# Side-chain chemistry of a minibinder against a Kre9/Knh1-like domain

A binder approaching a surface of strands and loops must cover exposed aromatic and aliphatic side chains while satisfying the hydroxyls, amides and backbone groups between them. This was the problem posed by the yeast cell wall synthesis Kre9/Knh1-like N-terminal domain-containing protein from Mucorineae, whose sequence here may represent a single domain.

Target sequence: MKFSALAVAALATAASTVSATITLIQPWASTTWNAGQAGTVQWSSTEDLASKYCEVHLLTTVNQTVTFVANFTANGNLIPCTYTSANFHPLPDYPSGQYSIRMGPNGESTDTYAYSGQFPFVGTGSVAI

Starting minibinder, 63 residues: GTEVLEVRNADGSLKHRMEIPEDALSSDRARAETMRRLLEAGISPFEANEAIERELERLRRAA

The predicted pose of the binder on its target:
Amino acid sequence: MKFSALAVAALATAASTVSATITLIQPWASTTWNAGQAGTVQWSSTEDLASKYCEVHLLTTVNQTVTFVANFTANGNLIPCTYTSANFHPLPDYPSGQYSIRMGPNGESTDTYAYSGQFPFVGTGSVAI
Amino acid sequence: GTEVLEVRNADGSLKHRMEIPEDALSSDRARAETMRRLLEAGISPFEANEAIERELERLRRAA
């Protein structure tokens, strides 16, 4: 019995799974977050994440590179991946600038995470980043 | 119909092209899916966001 190239092609088609499983809906460029207020994150997920918990990270842009600011889900505050929204309050007083969110299953590489667009954050920077 | 989303290097040269549906940026969900596809293609988050925002501006001007 020949081992056919069709079986390999089918497996390759199915290989693309992790970043396909979280779709970040908010925030985007039309979103503004304000220090001392709430930051809302909205997403959808696929059913293969039903038993998983997700991390939500805040990032900022430095020299055309997004860099880590904070893990909103630190210290065991993980969020079930199958939720569709989370509200982070109060937002620390970070400096004004362009920020973004990434989200994905705890313990997986951030290379596989979903990323939001960049959005303005308004703050005075009493909390350093 | 389809359109083409262009990803560019800092010097303005073309890095990557991706065929997208006409409505690929017409809603928050469609835009999020387009971002996901760019990341899967190995495009950095910064470059992907820049490409999406550039295309959104082009569409605004064309409207």

Every structure and binding outcome described here came from computation, not experiment. A script chose the mutations, and each mutant was built from, and compared with, the running best.

## A32→G

Binder residue A32, in helix 1, grazed target residues T23, L24, I25 and W28. Its mutation to glycine was predicted to strengthen binding and was carried forward. G32 still brushed T23, L24 and W28, and binder I52 gained contact with target W28. Removing the methyl group probably let the helices settle more closely against the target.

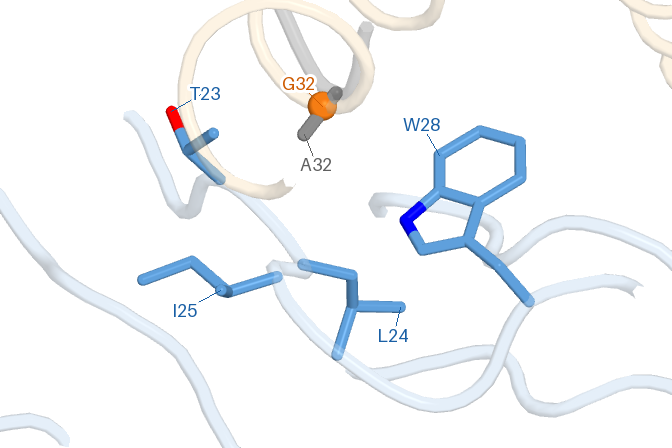
A32→G beside target T23, L24, I25 and W28, with the old side chain gray, the new one orange and target residues blue. Only one of the repeated predictions is pictured each time, with dashes for its possible hydrogen bonds; the description keeps to bonds found in a majority of the models.

## G32→R

Arginine next replaced G32, which lay lightly against target T23, L24 and W28. The mutant was far less likely to bind, by the model. No reliable complex emerged, suggesting that a position favoring glycine over alanine had no room for a long, charged side chain.

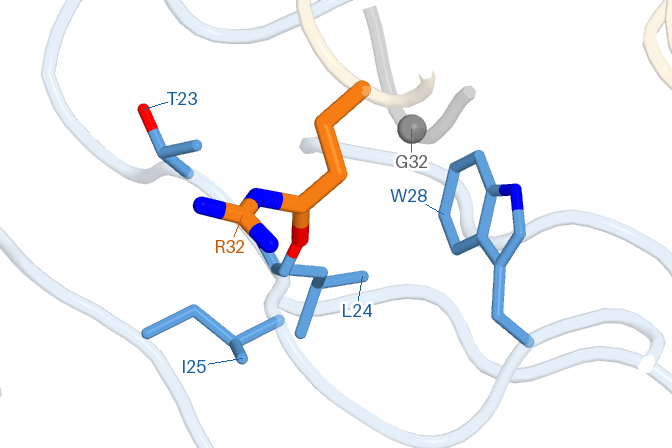
G32→R beside target T23, L24, I25 and W28.

## E33→D

E33, in helix 1, rested on target T23 and was shortened to aspartate. Predicted affinity was much lower, and the binder could not be placed with confidence. Since the charge was conserved, the cause may have been aspartate's shorter reach or poorer helix propensity.

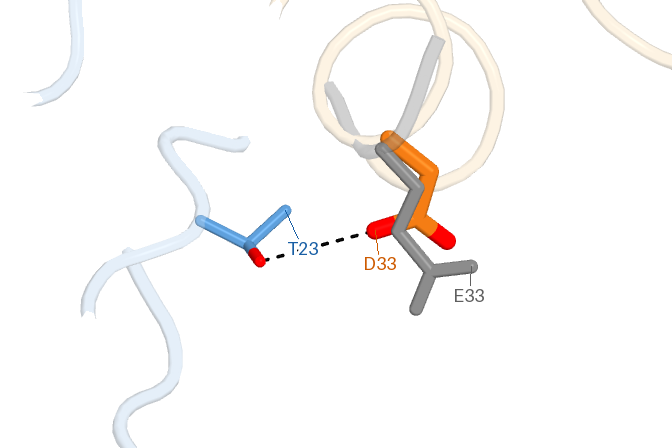
E33→D beside target T23.

## R36→H

Histidine replaced R36, a helix 1 residue lying against target T21. This mutant greatly underperformed the running best in silico. H36 still touched T21, so the contacts did not explain the result, although arginine's length or charge may have mattered.

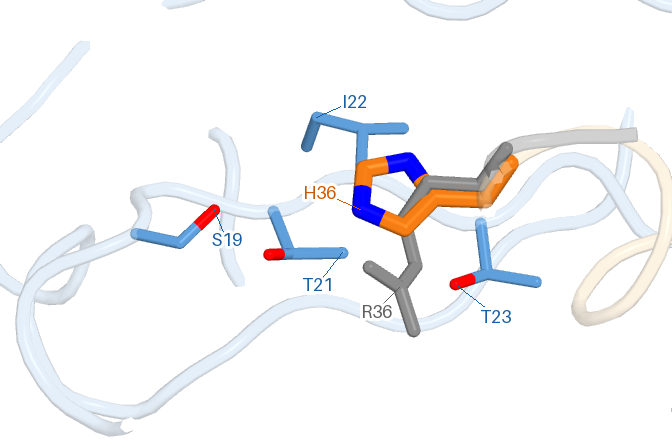
R36→H near target S19, T21, I22 and T23.

## D28→N

D28, in helix 1, contacted target I25 and hydrogen-bonded to target Q26. With asparagine in its place, the design was predicted to bind more tightly and became the running best. N28 traded the Q26 bond for one to the I25 backbone and lay against target I25 and W28. Unlike a carboxylate, an amide can donate a hydrogen bond, and its neutrality probably suited these nonpolar neighbors.

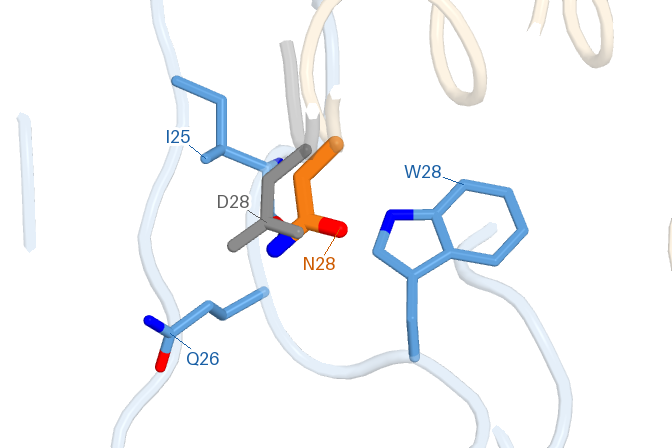
D28→N beside target I25, Q26 and W28.

## R29→Y

Tyrosine replaced the adjacent R29, which touched target I25 and hydrogen-bonded to target S44. The mutation was predicted to weaken binding. Y29 contacted target T23 and I25, and binder E33 gained packing and a hydrogen bond with T23. However, the S44 bond disappeared, as did the bond from binder N28 to the I25 backbone, and these losses apparently outweighed the gains.

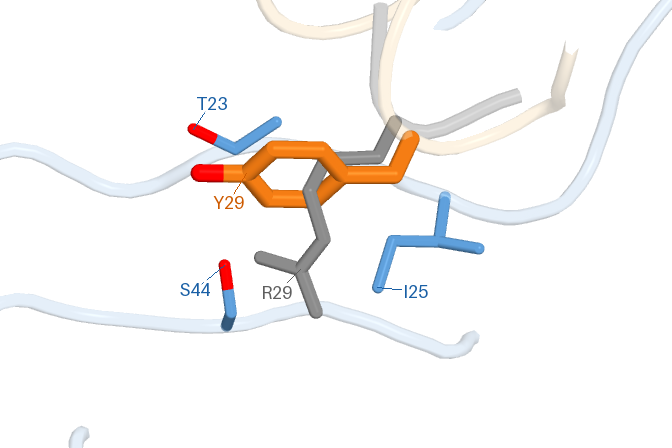
R29→Y beside target T23, I25 and S44.

## N28→I

N28, which bonded to the target's I25 backbone and touched I25 and W28, was changed to isoleucine. Predicted affinity fell sharply, and no dependable binding arrangement was found. Isoleucine's side chain cannot form that hydrogen bond, and its branched shape may also have fitted poorly.

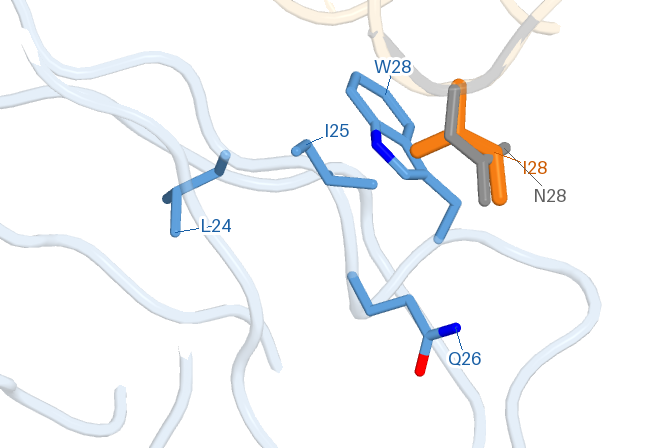
N28→I, overlaid on the earlier design's pose, near target L24, I25, Q26 and W28.

## L39→K

L39, in helix 1, leaned on target Y115 and was mutated to lysine. By the model, binding became much less likely, with the binder's placement left uncertain. A charged group is costly to bury, which probably made lysine a poor substitute against the aromatic ring.

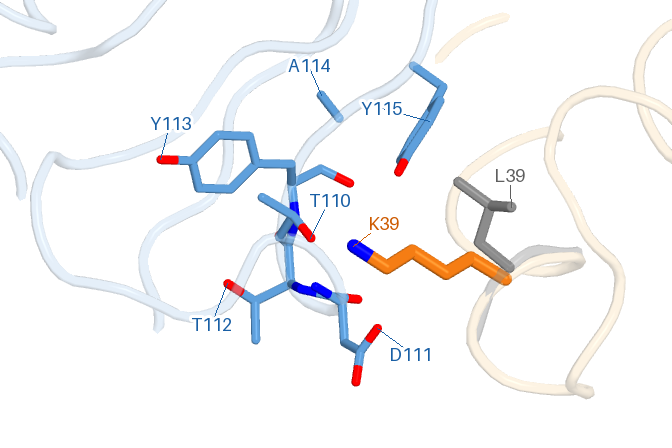
L39→K, overlaid on the earlier design's pose, near target residues T110 to Y115.

## S27→T and R31→K

Threonine replaced S27, a loop residue without persistent target contact, while lysine replaced R31, which lay in helix 1 against target W28. The double mutant outperformed the running best in silico, and both mutations were retained. T27 likewise made no lasting contact, K31 stayed on W28, and binder E33 gained contact with target T23. A subtle repositioning of the helix was plausible, but neither mutation could be credited separately.

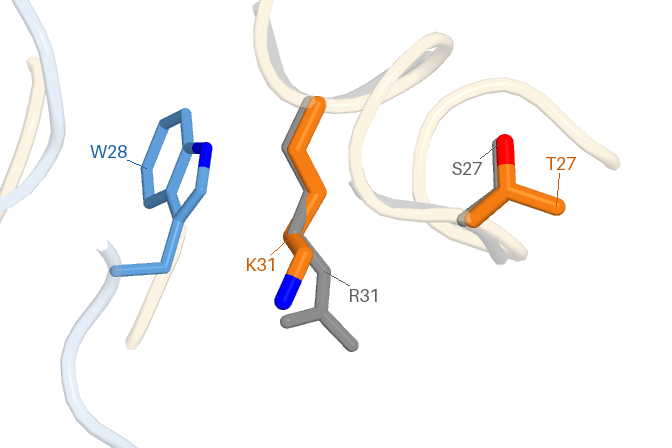
R31→K and S27→T, shown with target W28.

## F46→Y

F46, in helix 2, sat against target T61 and Q64 and was changed to tyrosine. Predicted affinity was essentially unchanged, and the running best kept phenylalanine. Y46 preserved those contacts, although binder M35 lost touch with target Y115. The shared ring seemed sufficient, with the hydroxyl offering no net benefit.

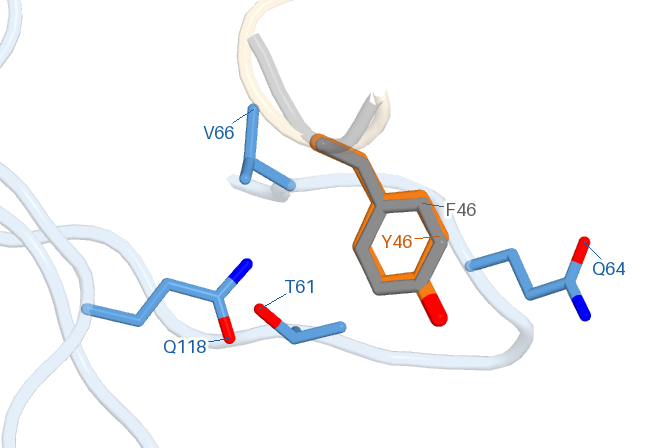
F46→Y near target T61, Q64, V66 and Q118.

## F46→Q

Glutamine then replaced the F46 ring that met target T61 and Q64. This mutant was predicted to bind far more weakly and yielded no convincing complex. A flexible, polar side chain presumably could not reproduce the ring's broad packing surface.

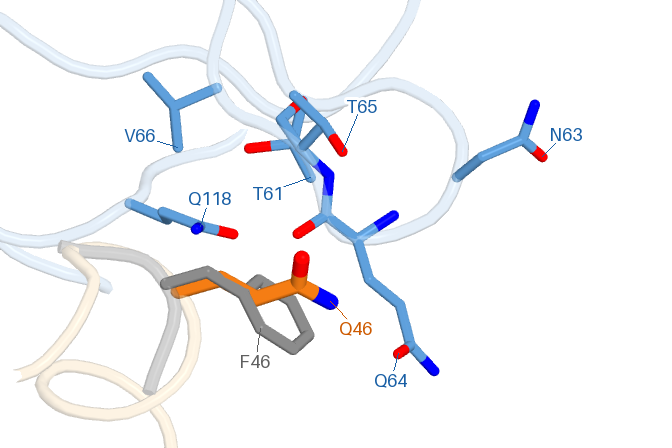
F46→Q, overlaid on the earlier design's pose, near target T61, N63, Q64, T65, V66 and Q118.

## F46→D

F46, the partner of target T61 and Q64, was also mutated to aspartate. The change was predicted to weaken binding severely, and the binder's orientation was unresolved. Aspartate probably combined the loss of the ring with the cost of drawing a charge out of water.

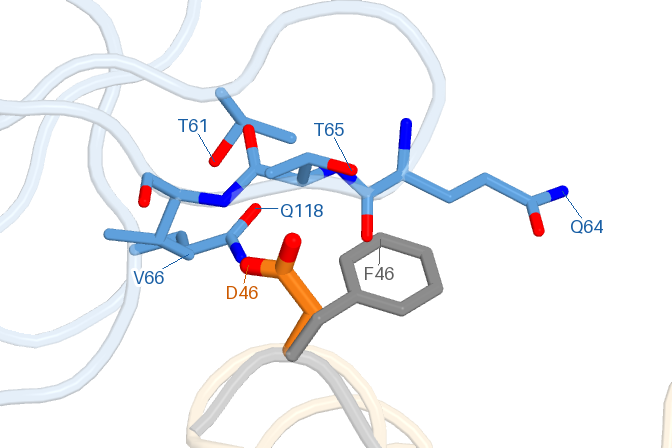
F46→D, overlaid on the earlier design's pose, near target T61, Q64, T65, V66 and Q118.

## R36→G and P45→F

Glycine replaced R36, which touched target T21, and phenylalanine replaced P45, which met target Y115 from helix 2. Predicted affinity was far lower. F45 reached target S100, Y115 and Q118, and binder N49 gained a hydrogen bond to Q118. G36, however, had no stable contact, while binder E33 and M35 parted from target T23 and Y115, respectively. Losing arginine was a plausible cause given R36→H, but the two mutations' effects could not be separated.

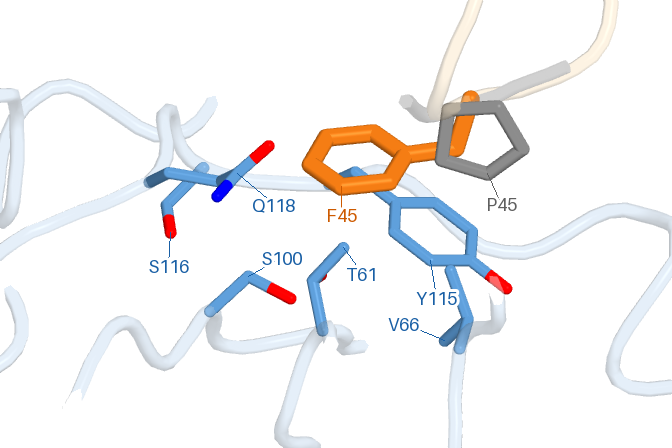
P45→F near target T61, V66, S100, Y115, S116 and Q118.

## F46→L

Leucine was substituted for F46, which rested on target T61 and Q64. In silico, the mutant underperformed by a wide margin. L46 kept Q64 but lost T61, and binder M35 lost target Y115. Because the M35 contact had also vanished without penalty in F46→Y, the missing ring was the likelier cause. Hydrophobicity alone appeared insufficient here.

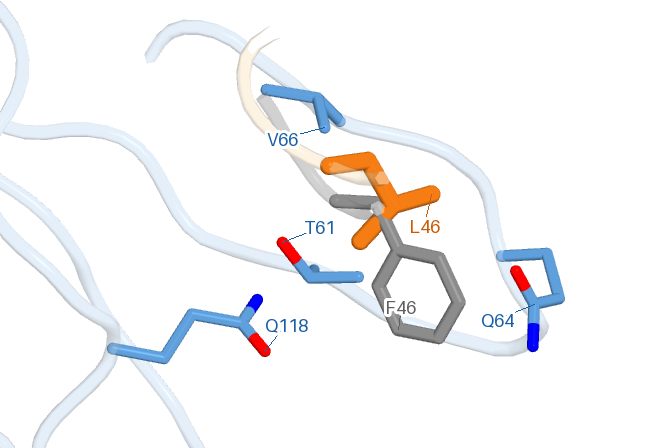
F46→L near target T61, Q64, V66 and Q118.

## L59→R

L59, in helix 2, had no sustained contact with the target and was mutated to arginine. The mutant was more likely to bind, by the model, and became the running best. R59 made no sustained contact either, so the interface offered no explanation. An indirect effect on the binder's fold or overall charge was possible.

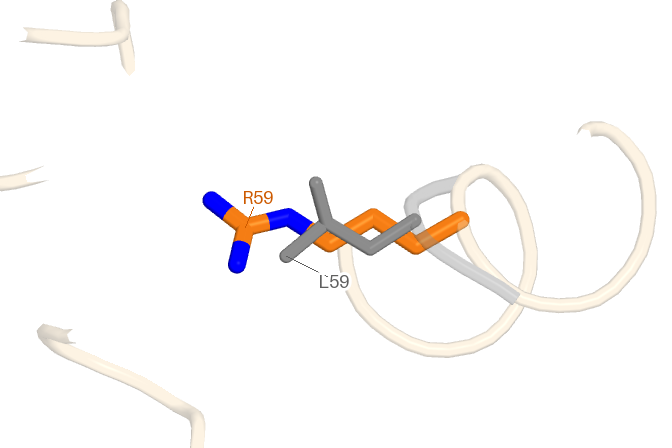
L59→R, with no target residue near enough to be drawn.

## N28→P and M35→F

Proline replaced N28, which bonded to the target's I25 backbone and touched I25 and W28, while phenylalanine replaced M35, which spanned target W28 and Y115 from helix 1. The double mutant was predicted to bind much more weakly, and its position on the target remained undefined. Proline could not supply the amide's hydrogen bond, and a rigid ring at position 35 may have crowded the target's aromatics. Either mutation, or both, could have been responsible.

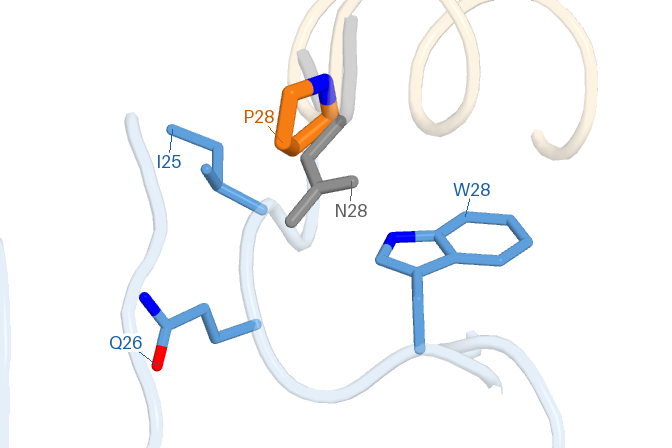
N28→P, overlaid on the earlier design's pose, near target I25, Q26 and W28.

## S27→T, D28→N, R31→K, A32→G and L59→R combined

The best design overall carried these five mutations. Its predicted affinity was far higher than that of the starting design, and its interface was modelled with confidence.

Final sequence: GTEVLEVRNADGSLKHRMEIPEDALSTNRAKGETMRRLLEAGISPFEANEAIERELERRRRAA

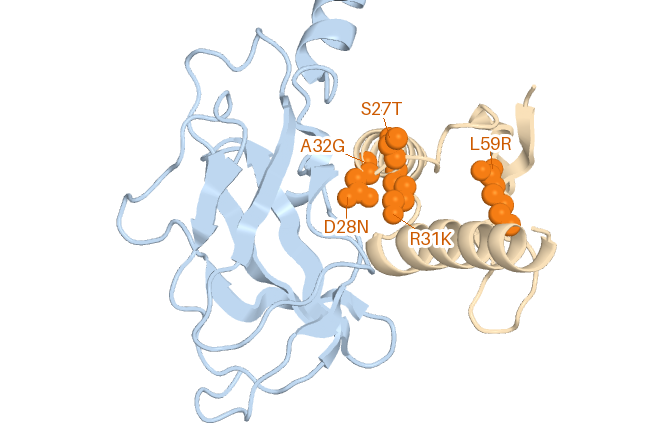
The final complex, with the target pale blue, the binder pale orange and side chains that differ from the start as orange spheres.

The predictions favored a binder that covered target W28 with N28, K31, M35 and I52, and target Y115 with the nonpolar M35, L39 and P45, the last also reaching target V66. Hydrogen bonds bordered this packing, from the neutral amides of N28 and N49 to the target backbone at I25 and Q118, respectively, and from R29 to target S44. Among the side chains compared, the model preferred glycine at binder position 32, glutamate at 33, arginine at 36 against target T21, and phenylalanine or tyrosine at 46 against target T61 and Q64.

The predictions argued against bulk at binder position 32, isoleucine in place of the amide at 28, a shorter acid at 33, lysine at 39, and loss of the arginines at 29 and 36 or the ring at 46. They favored preserving close fit and existing hydrogen bonds over adding contacts at their expense.